The target is dihydroneopterin aldolase from Sphingomonadales.

Target sequence: MTVIPLTDGRQPALAPRTHEVFLEELELLADIGFHDFEVGTPQRLLATVHVRIDLAHWPEADTREASWNYDFIRGGIQGLLKGRRFNLQETLAQEIFDMVASRPGVAGLTITLRKPDVYPDARSVGVTLSSD

Starting minibinder sequence: SEEEREEAKREAERYLEKIRKLLREKGVDERLVERIIEILSNKARVAFIVGKEDGEVEKELKKLKKLIEYLEELGKKGLSDKEMEEIYEIIRQ

Backbone model:
Amino acid sequence: MTVIPLTDGRQPALAPRTHEVFLEELELLADIGFHDFEVGTPQRLLATVHVRIDLAHWPEADTREASWNYDFIRGGIQGLLKGRRFNLQETLAQEIFDMVASRPGVAGLTITLRKPDVYPDARSVGVTLSSD
Amino acid sequence: SEEEREEAKREAERYLEKIRKLLREKGVDERLVERIIEILSNKARVAFIVGKEDGEVEKELKKLKKLIEYLEELGKKGLSDKEMEEIYEIIRQ
């Protein structure tokens, strides 16, 4: 229920209550999976990160300094994979989650990892990890 | 060498086109044909990007050739569920 009665009976004007910053389908070349044929054979992995930002961090001015800076996400994910392999998408998703959640202003976080090249009759197979 | 690597890329492209034609001849749905080709092309591209040695590229070319040989052994019409599952298994390796 987003409607809150006012003392004079008016409904509040429509206003944003949440905002989200996102990185969608970042292509990673990942050594991931527990099947014998996956070990040592990198595959495409698509990472999507949706970050719900506390409204206190919504920019009040059109300036670089006012923005919640998402630039670390791409490089951070790439760094987590560098020189490493993972058995489970869940493990990588948790590490990405922890990295992003450590930043000020994060009020909610959803991480989706997708393997798009597994089944020709499916778009992808993957995992979603969410604070919601 | 770079010349051998470029020849491998052209060979992969030729194999992918042949696989496309064979799948169509077998009556595979066009959307599924294009998805199979997309997946195989993506896997080949990854091998060319991350392969430090020619082994990753050769592994992918061998897989494409295996798929062609399998498709050529099959009849001209209608793939069974088992035959489709074997195709999927080859792709996934």

All structures and binding effects here are model predictions, and experiments might show something different.

The first design changed the binder's lysine 43 to alanine, isoleucine 49 to phenylalanine and arginine 92 to glutamate. Computed binding went down sharply. In the starting binder, Arg92 on helix 4 lay against the target's Phe37, Val118 and Tyr119 and hydrogen-bonded to that tyrosine. On helix 2, Ile49 touched target Leu29 and Lys43 grazed target Asp117. The variant had no reliable bound structure, so the charge reversal at 92 was only one suspect.

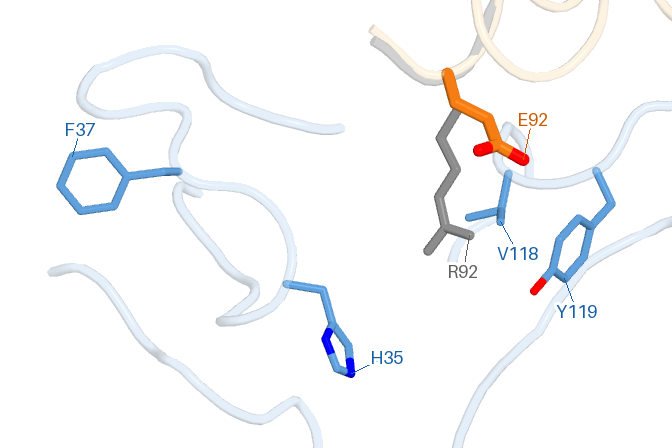
Arginine 92 to glutamate, with the old side chain in gray, the new one in orange and target His35, Phe37, Val118 and Tyr119 in blue. Each close-up shows one of several predicted models, with close polar atoms joined by dashes; a bond that most other predictions lack is treated as absent in the text.

The starting binder remained the working design, and next came arginine 35 to methionine, lysine 43 to tyrosine and arginine 92 to lysine. The set was predicted to be very damaging. Arg35 on helix 2 had hydrogen-bonded to the target backbone at Pro116, Ala122 and Arg123, which a methionine side chain cannot do. Lysine kept the charge at 92 but lacks arginine's broad, flat tip. Either loss could have mattered, though the new contacts were uncertain.

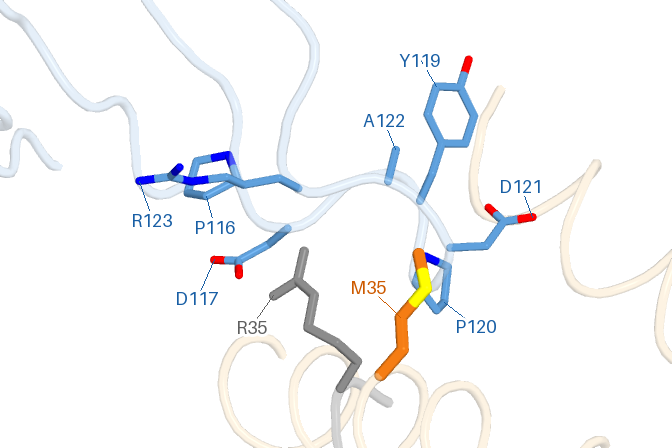
Arginine 35 to methionine, overlaid on the earlier pose near target Pro116, Ala122 and Arg123.

Changing isoleucine 36 to glutamate, arginine 92 to valine and glutamine 93 to glycine also sent computed binding far down. The binder's Ile36 had rested on target Pro120, and its terminal Gln93 on target Phe37. No dependable pose emerged, but a charge beside the proline and shorter residues beside the phenylalanine plausibly suited neither nonpolar ring.

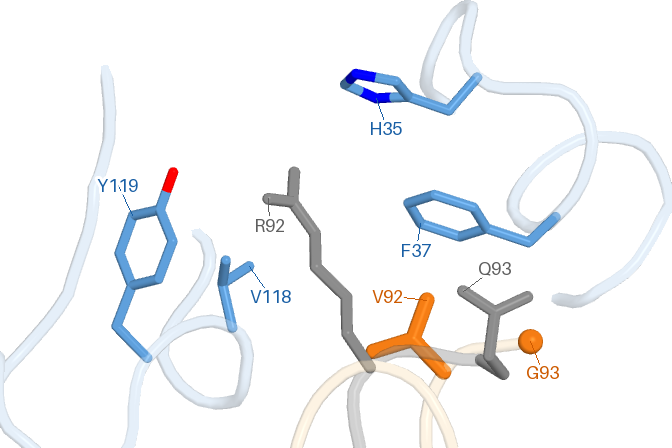
Arginine 92 to valine and glutamine 93 to glycine, overlaid on the earlier pose near target Phe37, Val118 and Tyr119.

Valine 46 to methionine with arginine 92 to tyrosine was predicted to be highly damaging. Val46, on binder helix 2, had sat against the target's Leu29 and Pro42. Methionine is also hydrophobic but longer and more flexible, while tyrosine gives up arginine's charge. The variant could not be placed with confidence, and the two effects could not be separated.

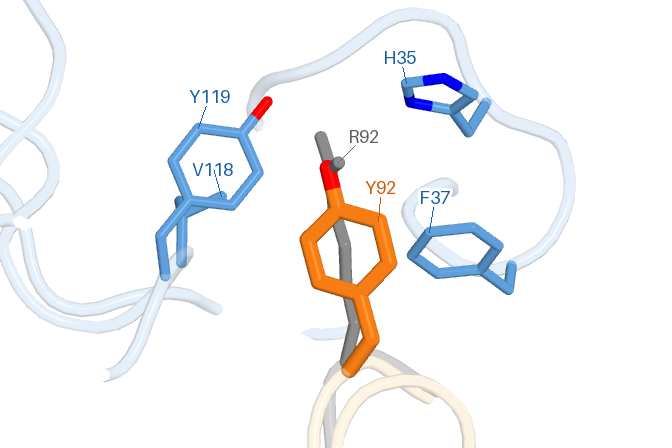
Arginine 92 to tyrosine beside target Phe37, Val118 and Tyr119.

With valine 46 to alanine, lysine 59 to arginine and glutamine 93 to valine, computed binding fell steeply. Lys59 on binder helix 3 had hydrogen-bonded to target Thr41. Arginine may have fitted that bond poorly, and alanine offered less surface to target Leu29 and Pro42, but there was no trustworthy complex to check either idea against.

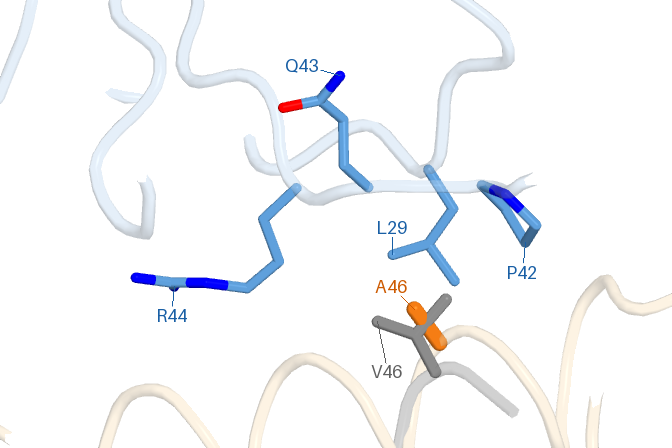
Valine 46 to alanine near target Leu29 and Pro42.

Isoleucine 37 to valine with glutamate 56 to leucine was predicted to be strongly advantageous. Binder position 37, on helix 2, made no lasting target contact before or after. On helix 3, Glu56 had skimmed the target's Gly40 and Thr41, and Leu56 brushed these and Pro42. Leucine may have suited this uncharged stretch of loop better than a carboxylate, which prefers water, although such light contacts did not explain so large a gain or show which edit supplied it. Both edits entered the working design.

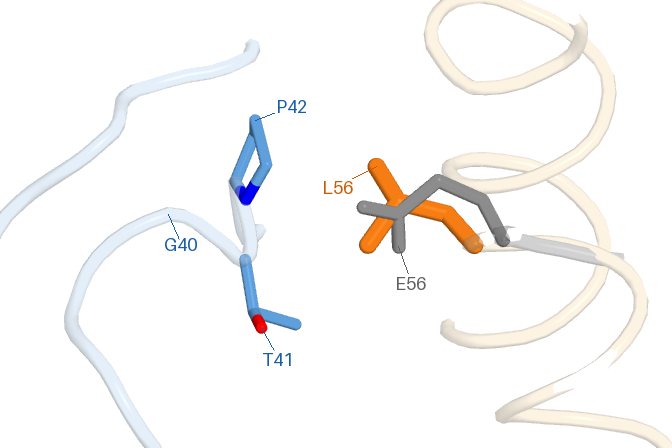
Glutamate 56 to leucine beside target Gly40, Thr41 and Pro42.

On that new background, isoleucine 39 to glutamine and valine 50 to leucine, both on helix 2, drove computed binding far down. Gln39 kept isoleucine's contacts with target Asp117 and Pro120 and added hydrogen bonds to the backbone of Pro116 and Tyr119. Leu50 reached target Leu29 as well as Pro42. However, binder Arg35 lost its bond to the backbone of target Arg123, and Arg92 lost its packing with Val118 and its bond to Tyr119. The new contacts may have come at the expense of more valuable ones.

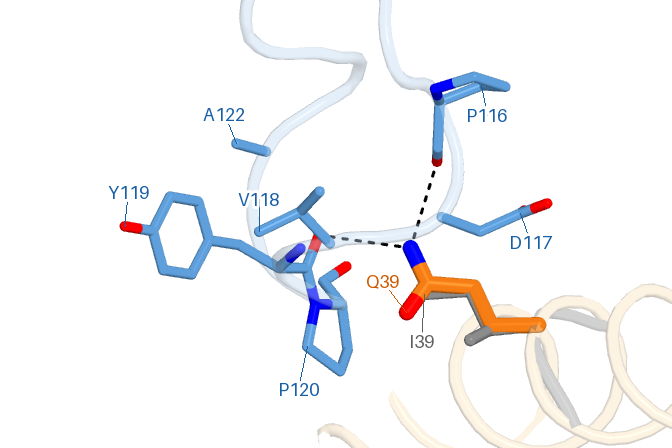
Isoleucine 39 to glutamine among target Pro116, Asp117, Tyr119 and Pro120.

The next design combined asparagine 42 to tyrosine, valine 46 to aspartate and arginine 92 to tryptophan, and was predicted to be severely damaging. Asn42 on helix 2 had touched target Arg44 and hydrogen-bonded to Asp117; tyrosine kept only the Arg44 contact. Asp46 still met target Leu29 and Pro42 but brought a negative charge near Glu27 and Asp117, probably repelling them. Trp92 lay against target His35, Phe37 and Val118 without bonding to Tyr119, and binder Arg35 again lost its bond to Arg123.

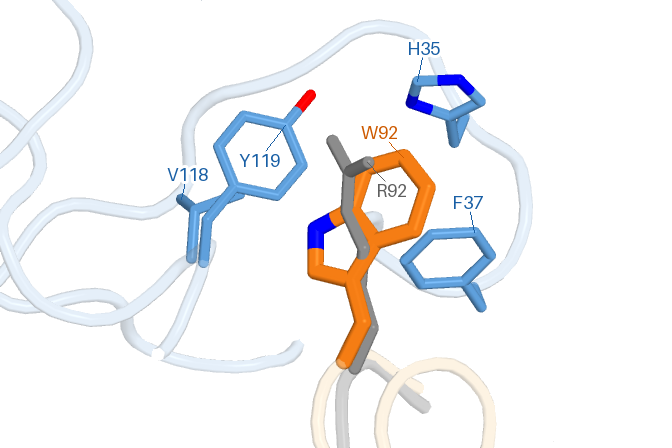
Arginine 92 to tryptophan beside target His35, Phe37, Val118 and Tyr119.

Computed binding dropped heavily after valine 50 to arginine, lysine 59 to glycine and arginine 92 to valine. Arg50 stayed on target Pro42 and gained a hydrogen bond to the backbone of Leu29, while binder Leu56 settled against Pro42. But Gly59 lost the bond to target Thr41, and Val92 reached only Phe37. The losses apparently outweighed the gains, and glycine may also have loosened helix 3.

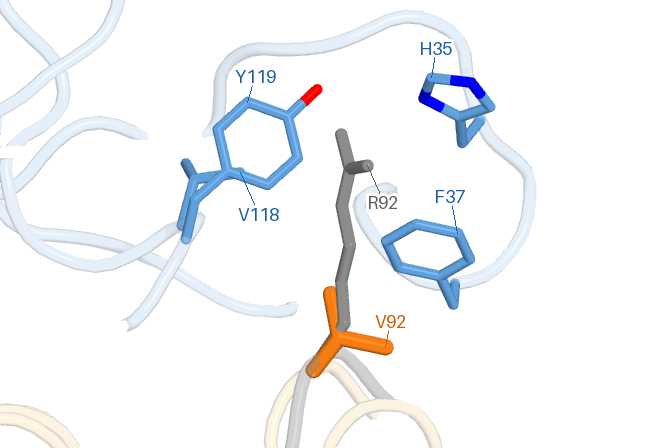
Arginine 92 to valine near target Phe37, Val118 and Tyr119.

Isoleucine 39 to leucine with lysine 59 to glutamate was predicted to be very damaging. Leu39 added target Tyr119 to the contacts with Asp117 and Pro120, and binder Ile91 now leaned on Pro120. Meanwhile, Glu59 no longer engaged target Thr41, and the bond from binder Arg35 to target Arg123 disappeared. Extra packing seemed a poor substitute for those hydrogen bonds.

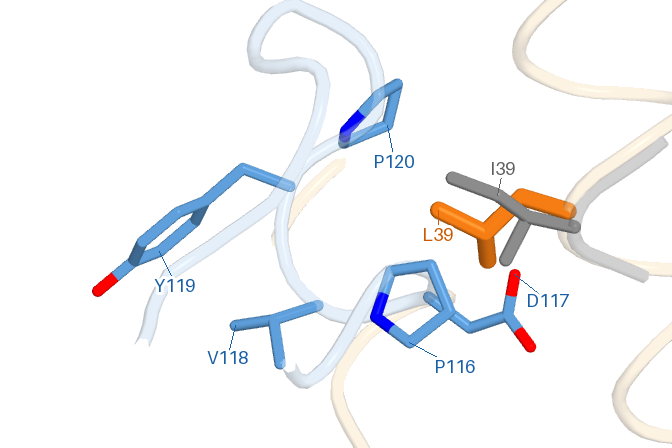
Isoleucine 39 to leucine beside target Asp117, Tyr119 and Pro120.

Tyrosine 70 to phenylalanine and glycine 75 to aspartate were predicted to be tolerated, leaving computed binding about the same. These binder positions, in helix 3 and a loop, had no persistent target contact in either form, which probably explained the indifference. The edits were not carried forward.

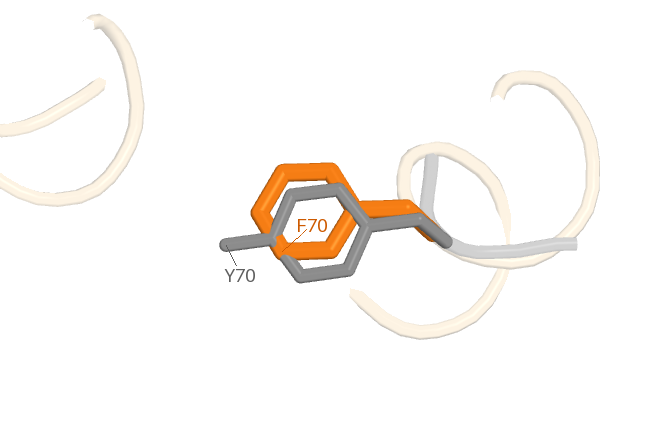
Tyrosine 70 to phenylalanine, with no target residue close enough to draw.

Changing valine 46 to glutamate and glutamine 93 to methionine took computed binding a long way down. Val46 had covered target Leu29 and Pro42, and Gln93 had touched Phe37. The new arrangement was uncertain, but glutamate, like aspartate before it, would have put an acid on a hydrophobic patch with target acids nearby.

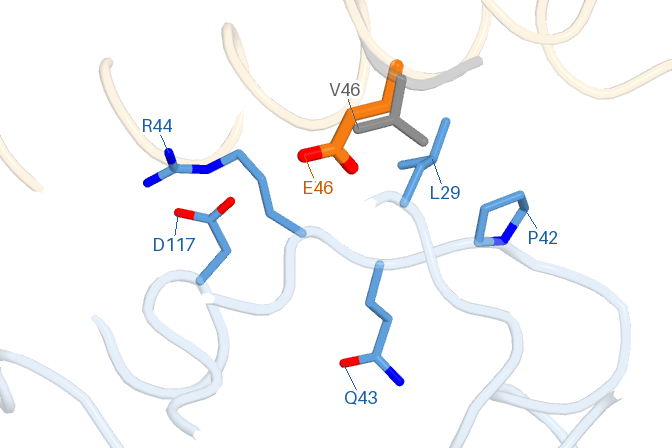
Valine 46 to glutamate near target Leu29, Pro42 and Asp117.

Isoleucine 39 to phenylalanine, arginine 45 to tyrosine and leucine 56 to threonine were together predicted to be highly damaging. In the working design, Arg45 on helix 2 formed a salt bridge with target Glu27, despite lying near the target's positive Arg44. Tyrosine cannot make that bridge, phenylalanine may have crowded target Asp117 and Pro120, and threonine offered less nonpolar surface near Pro42. With no reliable pose, these remained guesses.

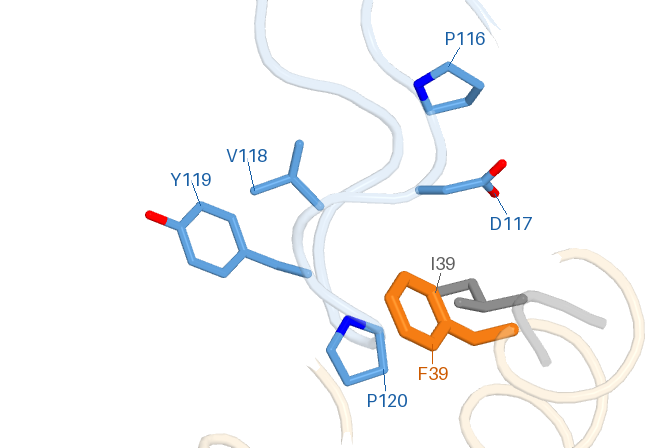
Isoleucine 39 to phenylalanine near target Asp117, Tyr119 and Pro120.

Another design changed isoleucine 36 to leucine, isoleucine 39 to valine and asparagine 42 to threonine. Computed binding went down sharply. The original residues lined one face of binder helix 2, across from target Pro120, Asp117 and Arg44. That such conservative swaps left no convincing complex suggested that exact side-chain shape and reach mattered somewhere along this face.

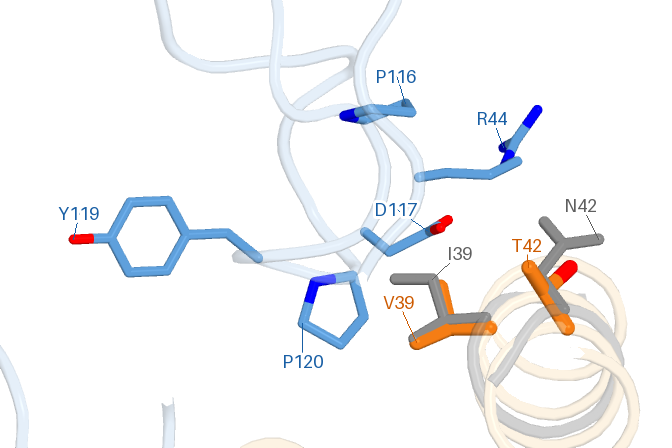
Isoleucine 39 to valine and asparagine 42 to threonine near target Arg44, Asp117 and Pro120.

Lysine 59 to histidine with isoleucine 91 to phenylalanine was predicted to be damaging. On helix 4, Phe91 pressed against target Pro120, which isoleucine had only grazed. Yet His59 lost the bond to target Thr41, Arg35 its bond to target Arg123, and Arg92 both its Val118 contact and its Tyr119 bond. The larger ring may have displaced its neighbor, though it was never tested alone.

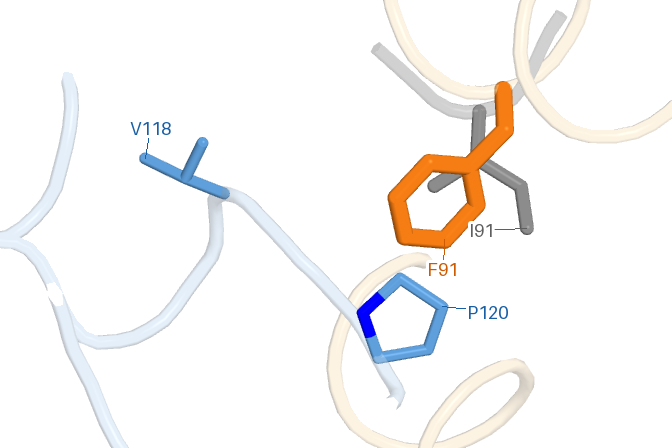
Isoleucine 91 to phenylalanine beside target Val118 and Pro120.

After isoleucine 39 to arginine and asparagine 42 to tyrosine, computed binding fell far below that of the working design. Both original residues had met target Asp117. Arginine might seem a natural partner for that acid, but the variant found no well-defined pose. Perhaps the bulky pair could not reproduce isoleucine's fit on target Pro120 or asparagine's hydrogen bond.

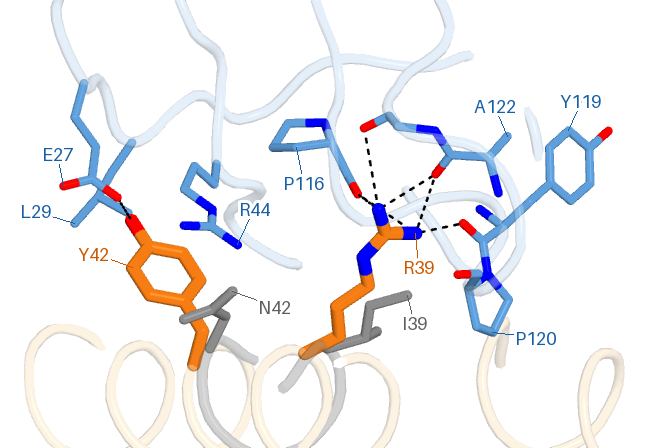
Isoleucine 39 to arginine and asparagine 42 to tyrosine near target Glu27, Arg44, Pro116 and Pro120.

Arginine 45 to asparagine with valine 46 to isoleucine brought computed binding down. Ile46 kept target Leu29 and Pro42 and added Gln43, while binder Arg35 gained a salt bridge to target Asp117 and Leu56 met target Thr41. Against that, Asn45 gave up the bridge to target Glu27, and binder Ile49 came off Leu29. These losses may have counted for more.

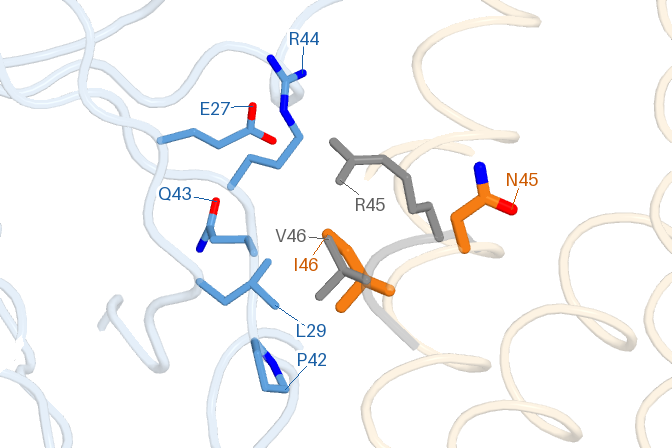
Valine 46 to isoleucine and arginine 45 to asparagine near target Glu27, Leu29, Pro42 and Gln43.

Aspartate 54 to serine, glutamate 69 to lysine and glycine 75 to lysine were predicted to be tolerated, with essentially no change. The binder became more positive, but at helix 3 and loop positions that had no stable contact with the target before or after. The working design stayed as it was.

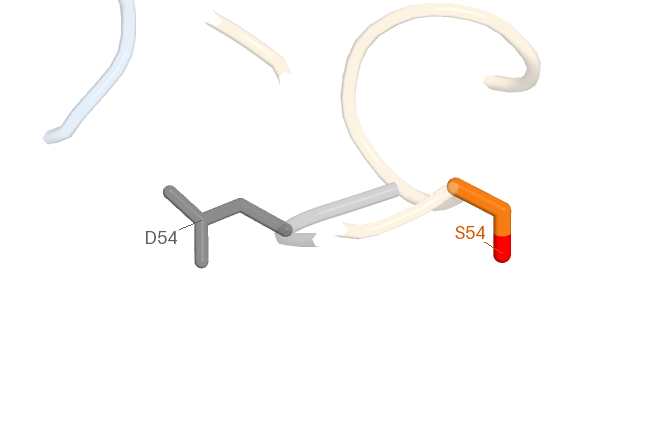
Aspartate 54 to serine, with the old binder overlaid on the new pose and no target residue close enough to draw.

With glutamate 60 to alanine, lysine 82 to glutamate and glutamate 83 to aspartate, computed binding went up. Glu60 on helix 3 had lightly touched target Thr41, whereas alanine made no consistent contact, nor did positions 82 and 83 on helix 4 in either form. The contacts did not explain the gain, though removing another acid near Thr41 may have helped. All three edits were kept.

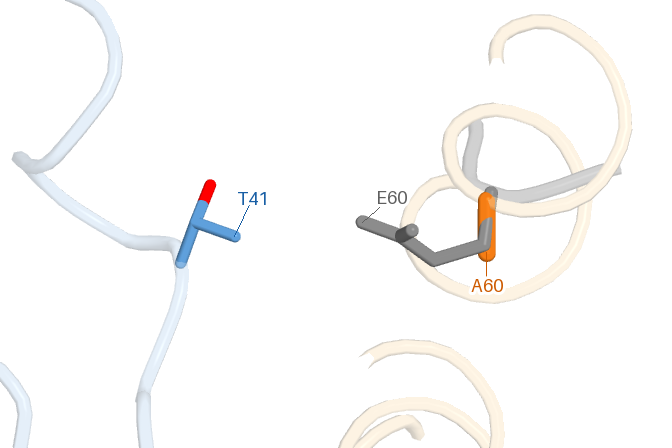
Glutamate 60 to alanine near target Thr41.

This design was the best overall, with predicted binding far above the start. It carried isoleucine 37 to valine, glutamate 56 to leucine, glutamate 60 to alanine, lysine 82 to glutamate and glutamate 83 to aspartate.

Final sequence: SEEEREEAKREAERYLEKIRKLLREKGVDERLVERIVEILSNKARVAFIVGKEDGLVEKALKKLKKLIEYLEELGKKGLSDEDMEEIYEIIRQ

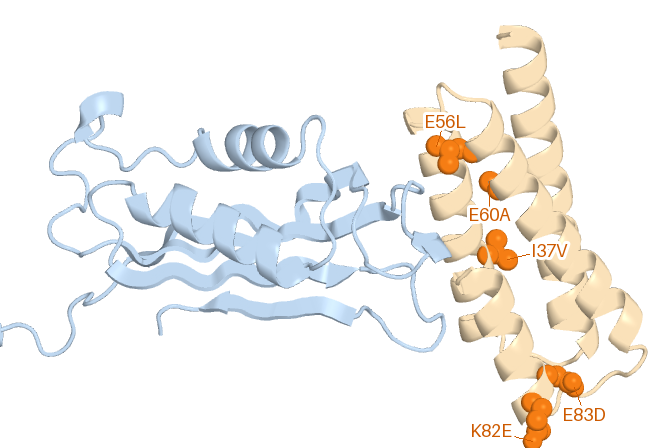
The final complex, with the target in pale blue, the binder in pale orange and side chains that differ from the start as orange spheres.

The predictions favored a binder that surrounded target Pro120 with nonpolar surface, from Leu32, Ile36, Ile39 and Tyr88, and hydrogen-bonded to the loop around it. In the final design, binder Arg35 and Lys43 bonded to that loop's backbone, Asn42 to target Asp117 and Arg92 to target Tyr119, while Arg92 and Gln93 covered target Phe37. At the target's Leu29 and Pro42, they favored the aliphatic Val46, Ile49 and Val50, flanked by long, positive side chains: Arg45 for target Glu27 and Lys59 for target Thr41.

Because edits always came in groups, lessons about single positions were tentative. Still, the predictions disfavored every design that replaced binder Ile39, Asn42, Val46, Lys59 or Arg92, including those that put an acid at 46 or traded existing hydrogen bonds for more packing. Both predicted gains left the central residues alone, and both included swapping a glutamate near target Thr41 for a nonpolar side chain.